The target is ribonuclease VapC from *Candidatus* Woesearchaeota archaeon.

Target sequence: MESKICLDTDVVVNFLRGNKQEAEFIRSKEESADLAITYITLFELYYGAYKSSKKKDNVEAISNFLNRIKILNFTEESTRKAGELLAKLEKEGNIIEFRDLLIGTIALVDNYSMKTGNIKHFSKIDGLKILT

Starting nanobody, numbered sequentially from its first residue: QVQLQESGGGLVQAGGSLRLSCAASRSIDRFNEMNWYRQPPGMQRELVATITRNGAIFYADSVKGRFTISRDRARNTVYLQMNSLKPEDTGVYYCNAIYRENVWEPKEDYWGQGTQVTVSS

Co-folded model of the target and the binder:
Amino acid sequence: MESKICLDTDVVVNFLRGNKQEAEFIRSKEESADLAITYITLFELYYGAYKSSKKKDNVEAISNFLNRIKILNFTEESTRKAGELLAKLEKEGNIIEFRDLLIGTIALVDNYSMKTGNIKHFSKIDGLKILT
Amino acid sequence: QVQLQESGGGLVQAGGSLRLSCAASRSIDRFNEMNWYRQPPGMQRELVATITRNGAIFYADSVKGRFTISRDRARNTVYLQMNSLKPEDTGVYYCNAIYRENVWEPKEDYWGQGTQVTVSS
Repeated sequence: MESKICLDTDVVVNFLRGNKQEAEFIRSKEESADLAITYITLFELYYGAYKSSKKKDNVEAISNFLNRIKILNFTEESTRKAGELLAKLEKEGNIIEFRDLLIGTIALVDNYSMKTGNIKHFSKIDGLKILT
Repeated sequence: QVQLQESGGGLVQAGGSLRLSCAASRSIDRFNEMNWYRQPPGMQRELVATITRNGAIFYADSVKGRFTISRDRARNTVYLQMNSLKPEDTGVYYCNAIYRENVWEPKEDYWGQGTQVTVSS
């Protein structure tokens, strides 16, 4: 039985920067879990890399990381779920960051748990399991 | 350099209300989020409420329905309205601002000096 874990952008960056805790987490899970990111996270990684003073190094780090990871798509099913959730939240006067909405619903629909340092940001997505 | 100044703390009876203010020395629009934390006596600092740049709001379960975070961008000030106060709300309340221009850069944490809130039974 293989757990399915979606990594938020901050977790990936911490890993790529050599953070010991994140490196231990990812190494411990690479053999026993299905590790993934969303294309939203991939966008955030590239956008940040091209804004950074170390563009070439950071872009290369992303490319090397993609050899080790699965990328989850924004499908018709996750698109419909994201639209439904956003409409519900708006009716309640409850603002959600668009990146949180998309990342979280993609993970939810594909039955992934979220690994994130921003736990509160995903709390508005019912049914999404969050690893700490 | 960013400076945060809390005010509005004090002694209040249980069931009472207080409004905390956090004035920032720079535009609050620059921060990714602004937070209120509290440190109860003899305990670790804990998150109470968050407001993000885009206006998303989060509360700790222990304060939902009783506390309201808000902001006034023109005054560069974030507020915490605290209603139906309980003795367990006693502690030092800190304003916190988070800045990160780029996901590849470390977060920058800015903290105020704190304001004491004491709720008597």

The effect of each substitution is read from how a structure-prediction model rates the interface, so structures and outcomes alike are computed, not measured.

### Asn54→Asp and Phe58→Tyr

Two CDR2 residues of the nanobody change together. Asn54 hydrogen-bonds to the target's Glu97, while Phe58 packs against the target's Lys120, His121 and Lys124. What happens when Asn54 becomes aspartate and Phe58 becomes tyrosine?

The pair is predicted to be neutral, so the starting design stays as the template. Tyr58 covers the same three target residues as the phenylalanine did. Asp54 holds Glu97 through a backbone hydrogen bond, but its side chain also brings a negative charge close to that glutamate. This repulsion may cancel whatever else the pair offers.

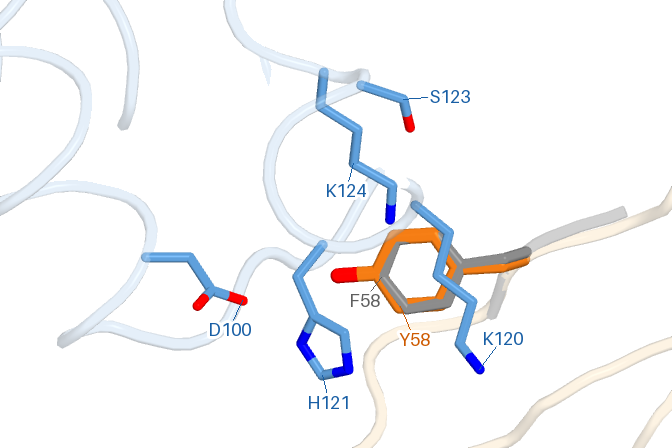
Close-up of Phe58→Tyr, with the old side chain in gray, the new one in orange and the target's Asp100, Lys120, His121, Ser123 and Lys124 in blue. Here and below, any dashes link polar atoms that lie close in one sampled model; the discussion ignores those that don't recur across predictions.

### Ile57→Glu and Glu101→Asp

Ile57, in CDR2, makes a backbone hydrogen bond to the target's Lys124. Glu101, in CDR3, only just reaches the target's Lys51. How does the complex respond to glutamate at 57 and aspartate at 101?

Predicted affinity rises, and both substitutions enter the template. Glu57 keeps the backbone hydrogen bond to Lys124. Asp101 now forms a salt bridge with Lys51, along with a backbone hydrogen bond to it. The new pairing of opposite charges at Lys51 is a likely contributor, though the two changes are not separated here.

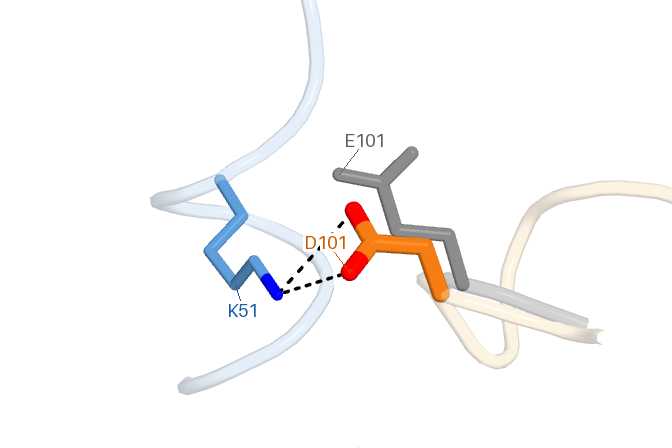
Close-up of Glu101→Asp beside the target's Lys51.

### Thr50→Asn, Gly55→Met and Asn102→Gln

In the template, Thr50 of CDR2 hydrogen-bonds to the target's Lys120 and packs on it. Gly55, also in CDR2, makes only slight contact with Ile95. Asn102 of CDR3 hydrogen-bonds to the backbone of the target's Gly48 and packs there too. Can asparagine, methionine and glutamine take over these three places?

The trio is predicted to destabilize the complex strongly, and the template is unchanged. Gln102 packs on Gly48 and Lys51 but loses the hydrogen bond to the Gly48 backbone. Asn50 gains one to His121, while Met55 adds almost nothing. Elsewhere, the binder's Glu33 loses its hydrogen bond to His121, and Phe58 no longer packs on His121 or Lys124. The longer glutamine may fit Gly48 less well than asparagine, but three changes came together and none can be blamed alone.

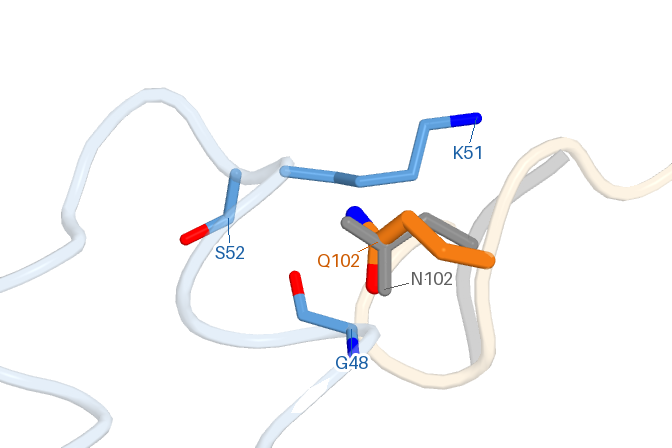
Close-up of Asn102→Gln with the target's Gly48, Lys51 and Ser52.

### Ala56→Tyr and Pro106→Lys

Ala56, in CDR2, is a small side chain resting on the target's Ile95. Pro106, in CDR3, has no steady contact with the target. Does a large aromatic at 56, with a lysine at 106, improve the fit?

Predicted affinity falls sharply, and neither substitution is kept. Tyr56 does touch more of the target, packing on Ile95, Ile96, Glu97, His121 and Lys124, whereas Lys106 still finds no partner. Meanwhile Phe58 loses its packing on Lys124, Asp101 its backbone hydrogen bond to Lys51, and Asn102 its hydrogen bond to Gly48. The bulk of the tyrosine may disturb its neighbors, so that a broader contact at one position is paid for at others.

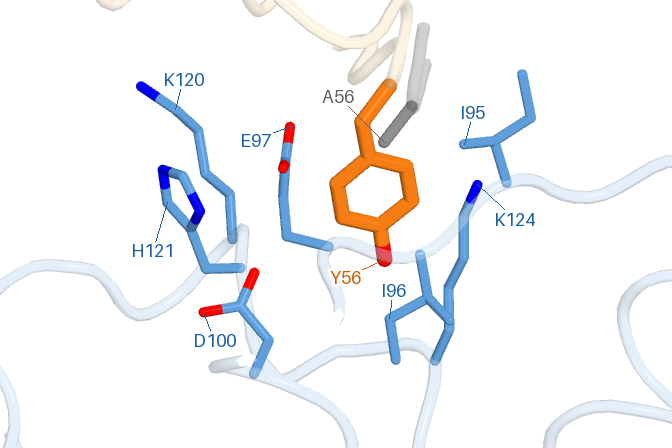
Close-up of Ala56→Tyr with the target's Ile95, Ile96, Glu97, Asp100, Lys120, His121 and Lys124.

### Phe58→Lys, Asn102→Val and Val103→Ile

Phe58 packs on Lys120, His121 and Lys124 of the target. Asn102 hydrogen-bonds to the backbone of Gly48, and its CDR3 neighbor Val103 packs on the target's Thr9 and Val13. What follows if these become lysine, valine and isoleucine?

Predicted affinity is far lower, and the template stands. The model does not settle on a reliable placement for this candidate, so its new contacts cannot be read. One plausible factor is charge: Lys58 would sit where the target already presents two lysines. The individual contributions remain unresolved.

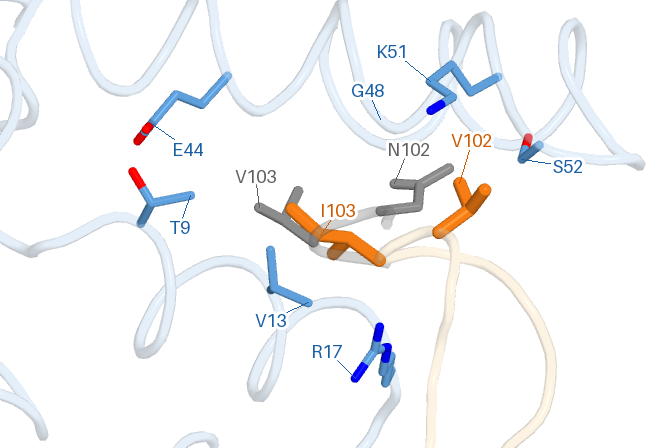
Close-up of Asn102→Val and Val103→Ile with the target's Thr9, Val13, Arg17, Glu44, Gly48, Lys51 and Ser52.

### Thr52→Ala, Gly55→Asn and Glu105→Ser

Thr52, in CDR2, hydrogen-bonds to the target's Glu97. Gly55 lies at the edge of Ile95, and Glu105 of CDR3 has no steady contact. How much depends on these side chains when they turn into alanine, asparagine and serine?

The combination is predicted to be highly deleterious and is not adopted. Ala52 is left with only a marginal contact to Glu97, Asn55 is no closer to Ile95 than glycine was, and Ser105 just grazes Arg17. The hydrogen bonds from Asn54 to Glu97 and from Asn102 to Gly48 also disappear. Alanine's side chain cannot hydrogen-bond, which probably weakens the hold on Glu97, though the other two changes may share in the loss.

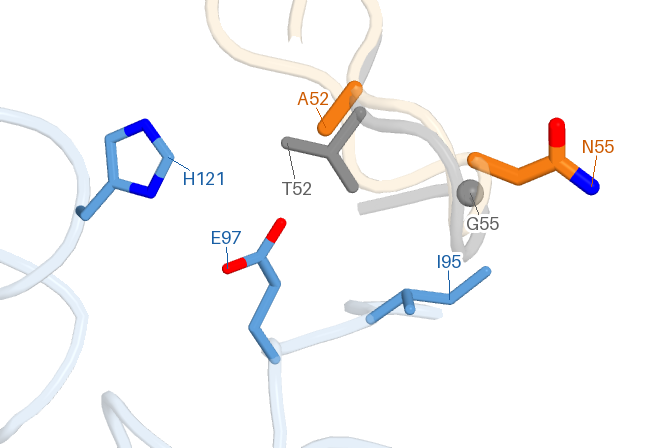
Close-up of Thr52→Ala and Gly55→Asn with the target's Ile95, Glu97 and His121.

### Phe58→Tyr and Glu105→Asp

Tyrosine is tried at position 58 again, now on a template carrying Glu57 and Asp101. Phe58 still packs on Lys120, His121 and Lys124, and Glu105 still has no steady contact. What does tyrosine do here when aspartate at 105 comes with it?

The pair is predicted to stabilize the complex, and both residues join the template. Yet the listed contacts barely move: Tyr58 packs on the same three residues, and Asp105 remains without a steady partner. The contacts therefore do not explain the gain, nor do they show which substitution brings it.

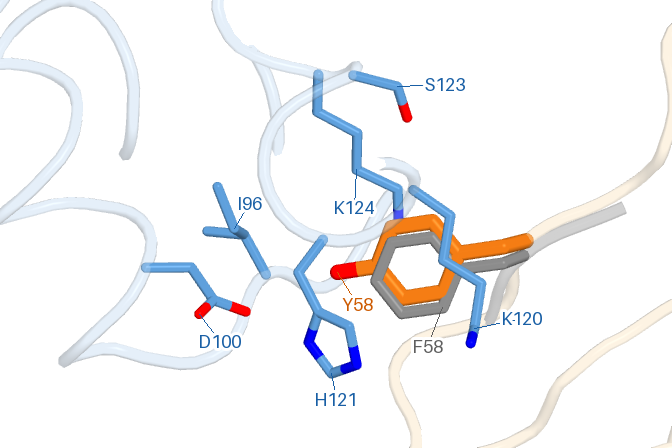
Close-up of Phe58→Tyr with the target's Ile96, Asp100, Lys120, His121, Ser123 and Lys124.

### Thr52→Asp and Arg100→Met

Thr52 again offers its hydrogen bond to Glu97, and Arg100 of CDR3 comes only marginally near the target's Asp10. Would an acidic residue at 52 and a neutral one at 100 serve as well?

Predicted affinity drops by a large margin, so the template keeps Thr52 and Arg100. Asp52 loses the hydrogen bond and places a negative charge beside the negative Glu97, while Met100 has no steady contact. Repulsion at Glu97 is the likelier problem, although the loss of Arg100 cannot be excluded.

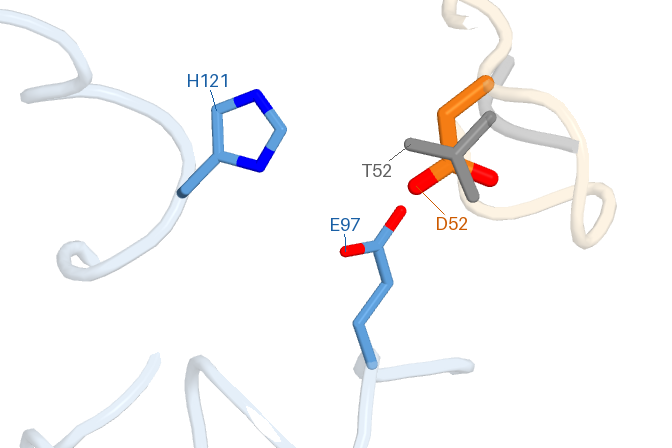
Close-up of Thr52→Asp with the target's Glu97 and His121.

### Arg53→Lys, Asn54→Gly and Asp109→His

Arg53 of CDR2 has slight contact with Glu97. Its neighbor Asn54 hydrogen-bonds to Glu97 and packs on it. Asp109, late in CDR3, has no steady contact. What becomes of the interface with lysine, glycine and histidine in these places?

Predicted affinity is higher, and all three substitutions are carried forward. Gly54 gives up the asparagine side chain but makes a backbone hydrogen bond to Glu97. Lys53 is still marginal and His109 still without a partner. Two hydrogen bonds appear elsewhere, from Tyr58 to the backbone of His121 and from Lys107 to the target's Asn118. These may account for part of the gain, but the source among the three changes is unknown.

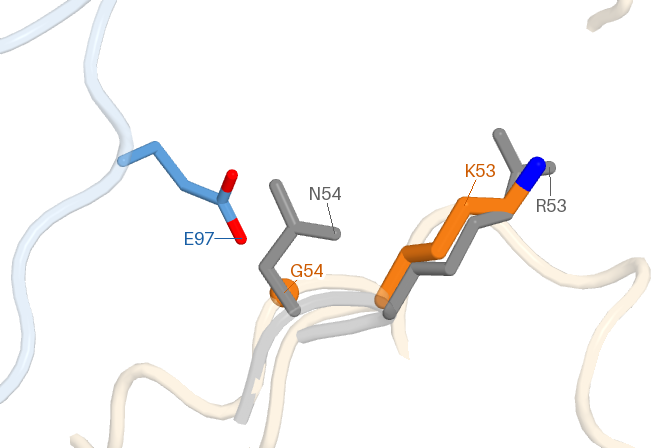
Close-up of Arg53→Lys and Asn54→Gly with the target's Glu97.

### Lys53→Arg and Asp105→Glu

Here position 53 returns to arginine and position 105 to glutamate, on a template that has otherwise moved on. Lys53 only skirts Glu97, and Asp105 has no steady contact. Do these two details matter?

Little difference is predicted: the candidate is neutral, and the template retains Lys53 and Asp105. Arg53 touches Glu97 as lightly as lysine did, and Glu105 comes only slightly near Arg17. Tyr58 loses its hydrogen bond to the His121 backbone, without a clear penalty. Both exchanges preserve charge at the edge of the interface, which fits the small effect.

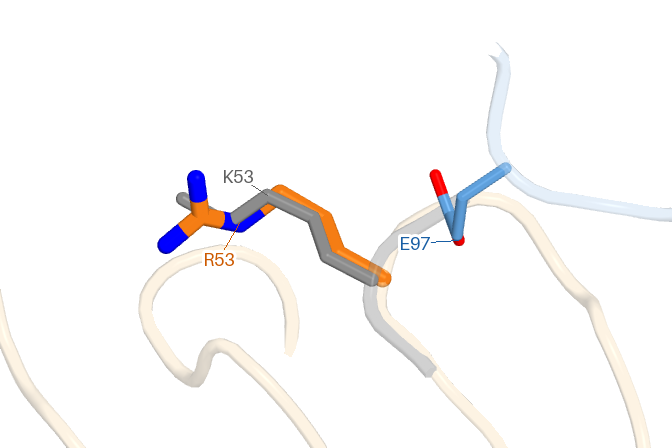
Close-up of Lys53→Arg with the target's Glu97.

### Gly54→Pro, Ala56→Val and Val103→Gly

Gly54 makes its backbone hydrogen bond to Glu97, Ala56 packs on Ile95, and Val103 packs on Thr9 and Val13. How does the complex fare with proline, valine and glycine instead?

The trio is predicted to be severely deleterious, and none of it is retained. No dependable placement emerges, so there are no new contacts to interpret. Glycine at 103 has no side chain to fill the space beside Thr9 and Val13, a probable loss, but the changes at 54 and 56 could matter just as much.

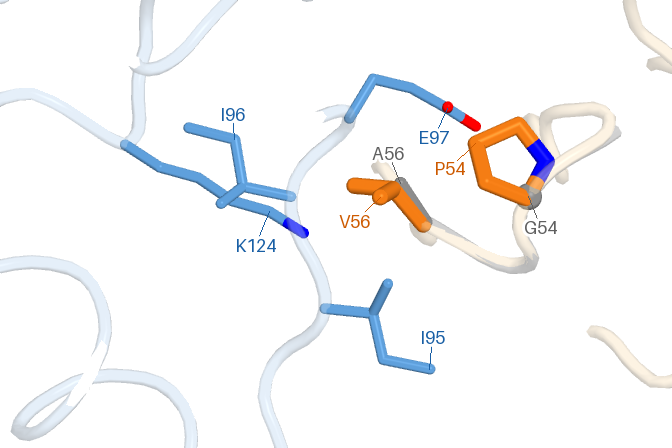
Close-up of Gly54→Pro and Ala56→Val, the candidate laid onto the template's pose, with the target's Ile95, Ile96, Glu97 and Lys124.

### Tyr58→Ala and Trp104→Phe

Tyr58 packs on Lys120, His121 and Lys124 and hydrogen-bonds to the backbone of His121. Trp104, in CDR3, packs on the target's Leu16, Gly48, Ala49, Asn58 and Ile62. It also hydrogen-bonds to the backbone of Leu45 and, through its own backbone, to Arg17. Can both aromatics be cut down to alanine and phenylalanine?

Predicted affinity falls heavily, and the template keeps both. Phe104 still packs on the same patch, Leu45 included, but the hydrogen bond to the Leu45 backbone is gone. Ala58 reaches only Lys120, and Lys107 loses Asn118. Alanine is probably too small to replace the tyrosine's contacts, while the cost of Phe104 by itself stays open.

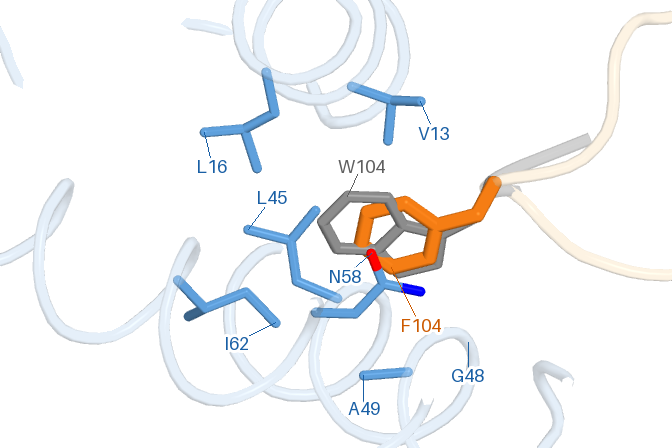
Close-up of Trp104→Phe with the target's Val13, Leu16, Leu45, Gly48, Ala49, Asn58 and Ile62.

### Glu57→Thr and Pro106→Glu

Glu57 touches Lys124 through a backbone hydrogen bond, and Pro106 has no steady contact. What if threonine replaces the first and glutamate the second?

The complex is predicted to be about as stable as before, so the template is left alone. Thr57 preserves the backbone hydrogen bond, and Glu106 forms a salt bridge with Arg17. Evidently the added charge pair brings no clear net benefit here. At position 57, the conserved contact belongs to the backbone, which may be why the side chain can vary.

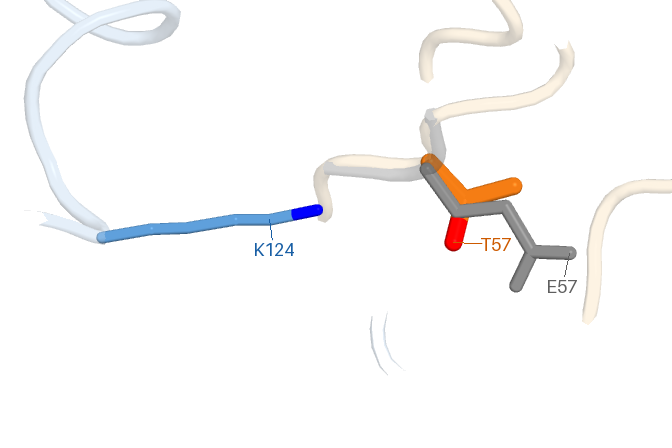
Close-up of Glu57→Thr with the target's Lys124.

### Thr50→His and Tyr58→Asn

Thr50 packs on Lys120, close to where Tyr58 packs on Lys120, His121 and Lys124. What is the effect of histidine at 50 and asparagine at 58?

This candidate is predicted to destabilize the complex greatly, and the template does not change. His50 still packs on Lys120. Asn58 picks up a hydrogen bond to the target's Ser123 but loses all of the tyrosine's packing and its hydrogen bond to His121. A small polar side chain probably cannot make up for the missing aromatic surface, though His50 may also contribute.

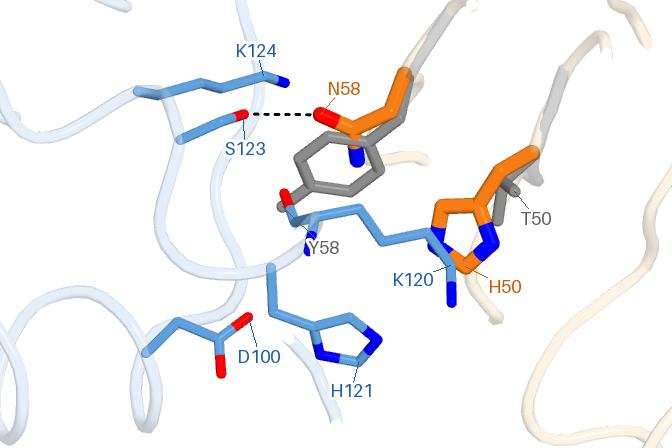
Close-up of Thr50→His and Tyr58→Asn with the target's Asp100, Lys120, His121, Ser123 and Lys124.

### Thr52→Asn and Tyr58→Gly

Thr52 hydrogen-bonds to Glu97 and packs on it, and Tyr58 holds the Lys120, His121 and Lys124 patch. Does the binder keep its position with asparagine and glycine there?

It does not: the predicted pose shifts, predicted affinity is much lower, and the template survives intact. Asn52 now packs on Ile95, and Gly58 has only faint contact with Gly93 and Ile95. The backbone hydrogen bonds from Gly54 to Glu97 and from Glu57 to Lys124 are lost, and the binder's Glu33 ends up near Glu97, a like charge. Without a side chain at 58, an important anchor is probably missing, but Asn52 may add to the shift.

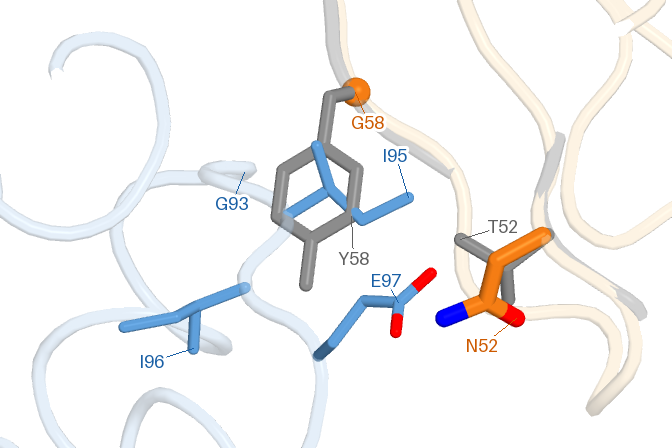
Close-up of Thr52→Asn and Tyr58→Gly, the old binder laid onto the new pose, with the target's Gly93, Ile95, Ile96 and Glu97.

### The design that remains

The last template is the best design overall, with predicted affinity far higher than the start. It carries Arg53→Lys, Asn54→Gly, Ile57→Glu, Phe58→Tyr, Glu101→Asp, Glu105→Asp and Asp109→His.

Final sequence: QVQLQESGGGLVQAGGSLRLSCAASRSIDRFNEMNWYRQPPGMQRELVATITKGGAEYYADSVKGRFTISRDRARNTVYLQMNSLKPEDTGVYYCNAIYRDNVWDPKEHYWGQGTQVTVSS

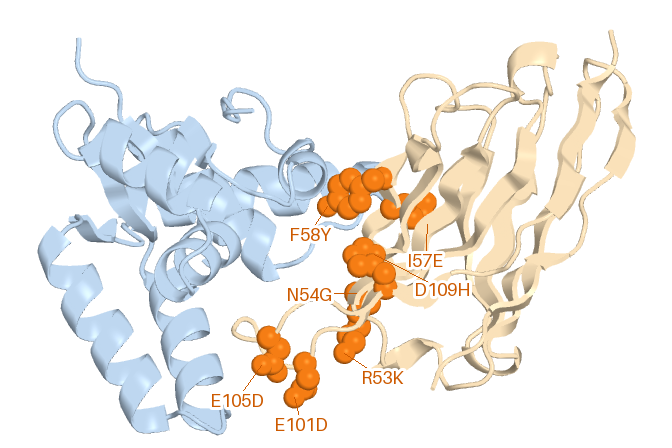
The whole final complex, target in pale blue and binder in pale orange, with the side chains that differ from the start as orange spheres.

### What this target wants from a binder

The predictions favor an aromatic residue at position 58, over the target's Lys120, His121 and Lys124. Phenylalanine and tyrosine both serve, while every candidate with lysine, alanine, asparagine or glycine there does much worse, always alongside other changes. Threonine suits position 52, facing Glu97. Alanine, aspartate and asparagine all appear in losing combinations, and added negative charge near Glu97 is best avoided. Position 54 can meet Glu97 through its backbone, with glycine in the best design.

In CDR3, the predictions favor asparagine at 102 for the Gly48 backbone, valine at 103 against Thr9 and Val13, and tryptophan at 104 in the patch around Leu16, Ala49 and Ile62. Their replacements were only tried in company, so the cost of each is uncertain. An acidic residue at 101, aspartate in the best design, pairs well with Lys51. Glu33, which was never varied, forms a salt bridge with Lys120.

Small residues look safest at 55 and 56, and threonine at 50, again with the doubt that comes from combined changes. Position 57 appears tolerant as long as its backbone hydrogen bond to Lys124 persists. More contact is not a goal in itself: Tyr56 gained neighbors and Glu106 gained a salt bridge, yet neither candidate was predicted to improve on its template.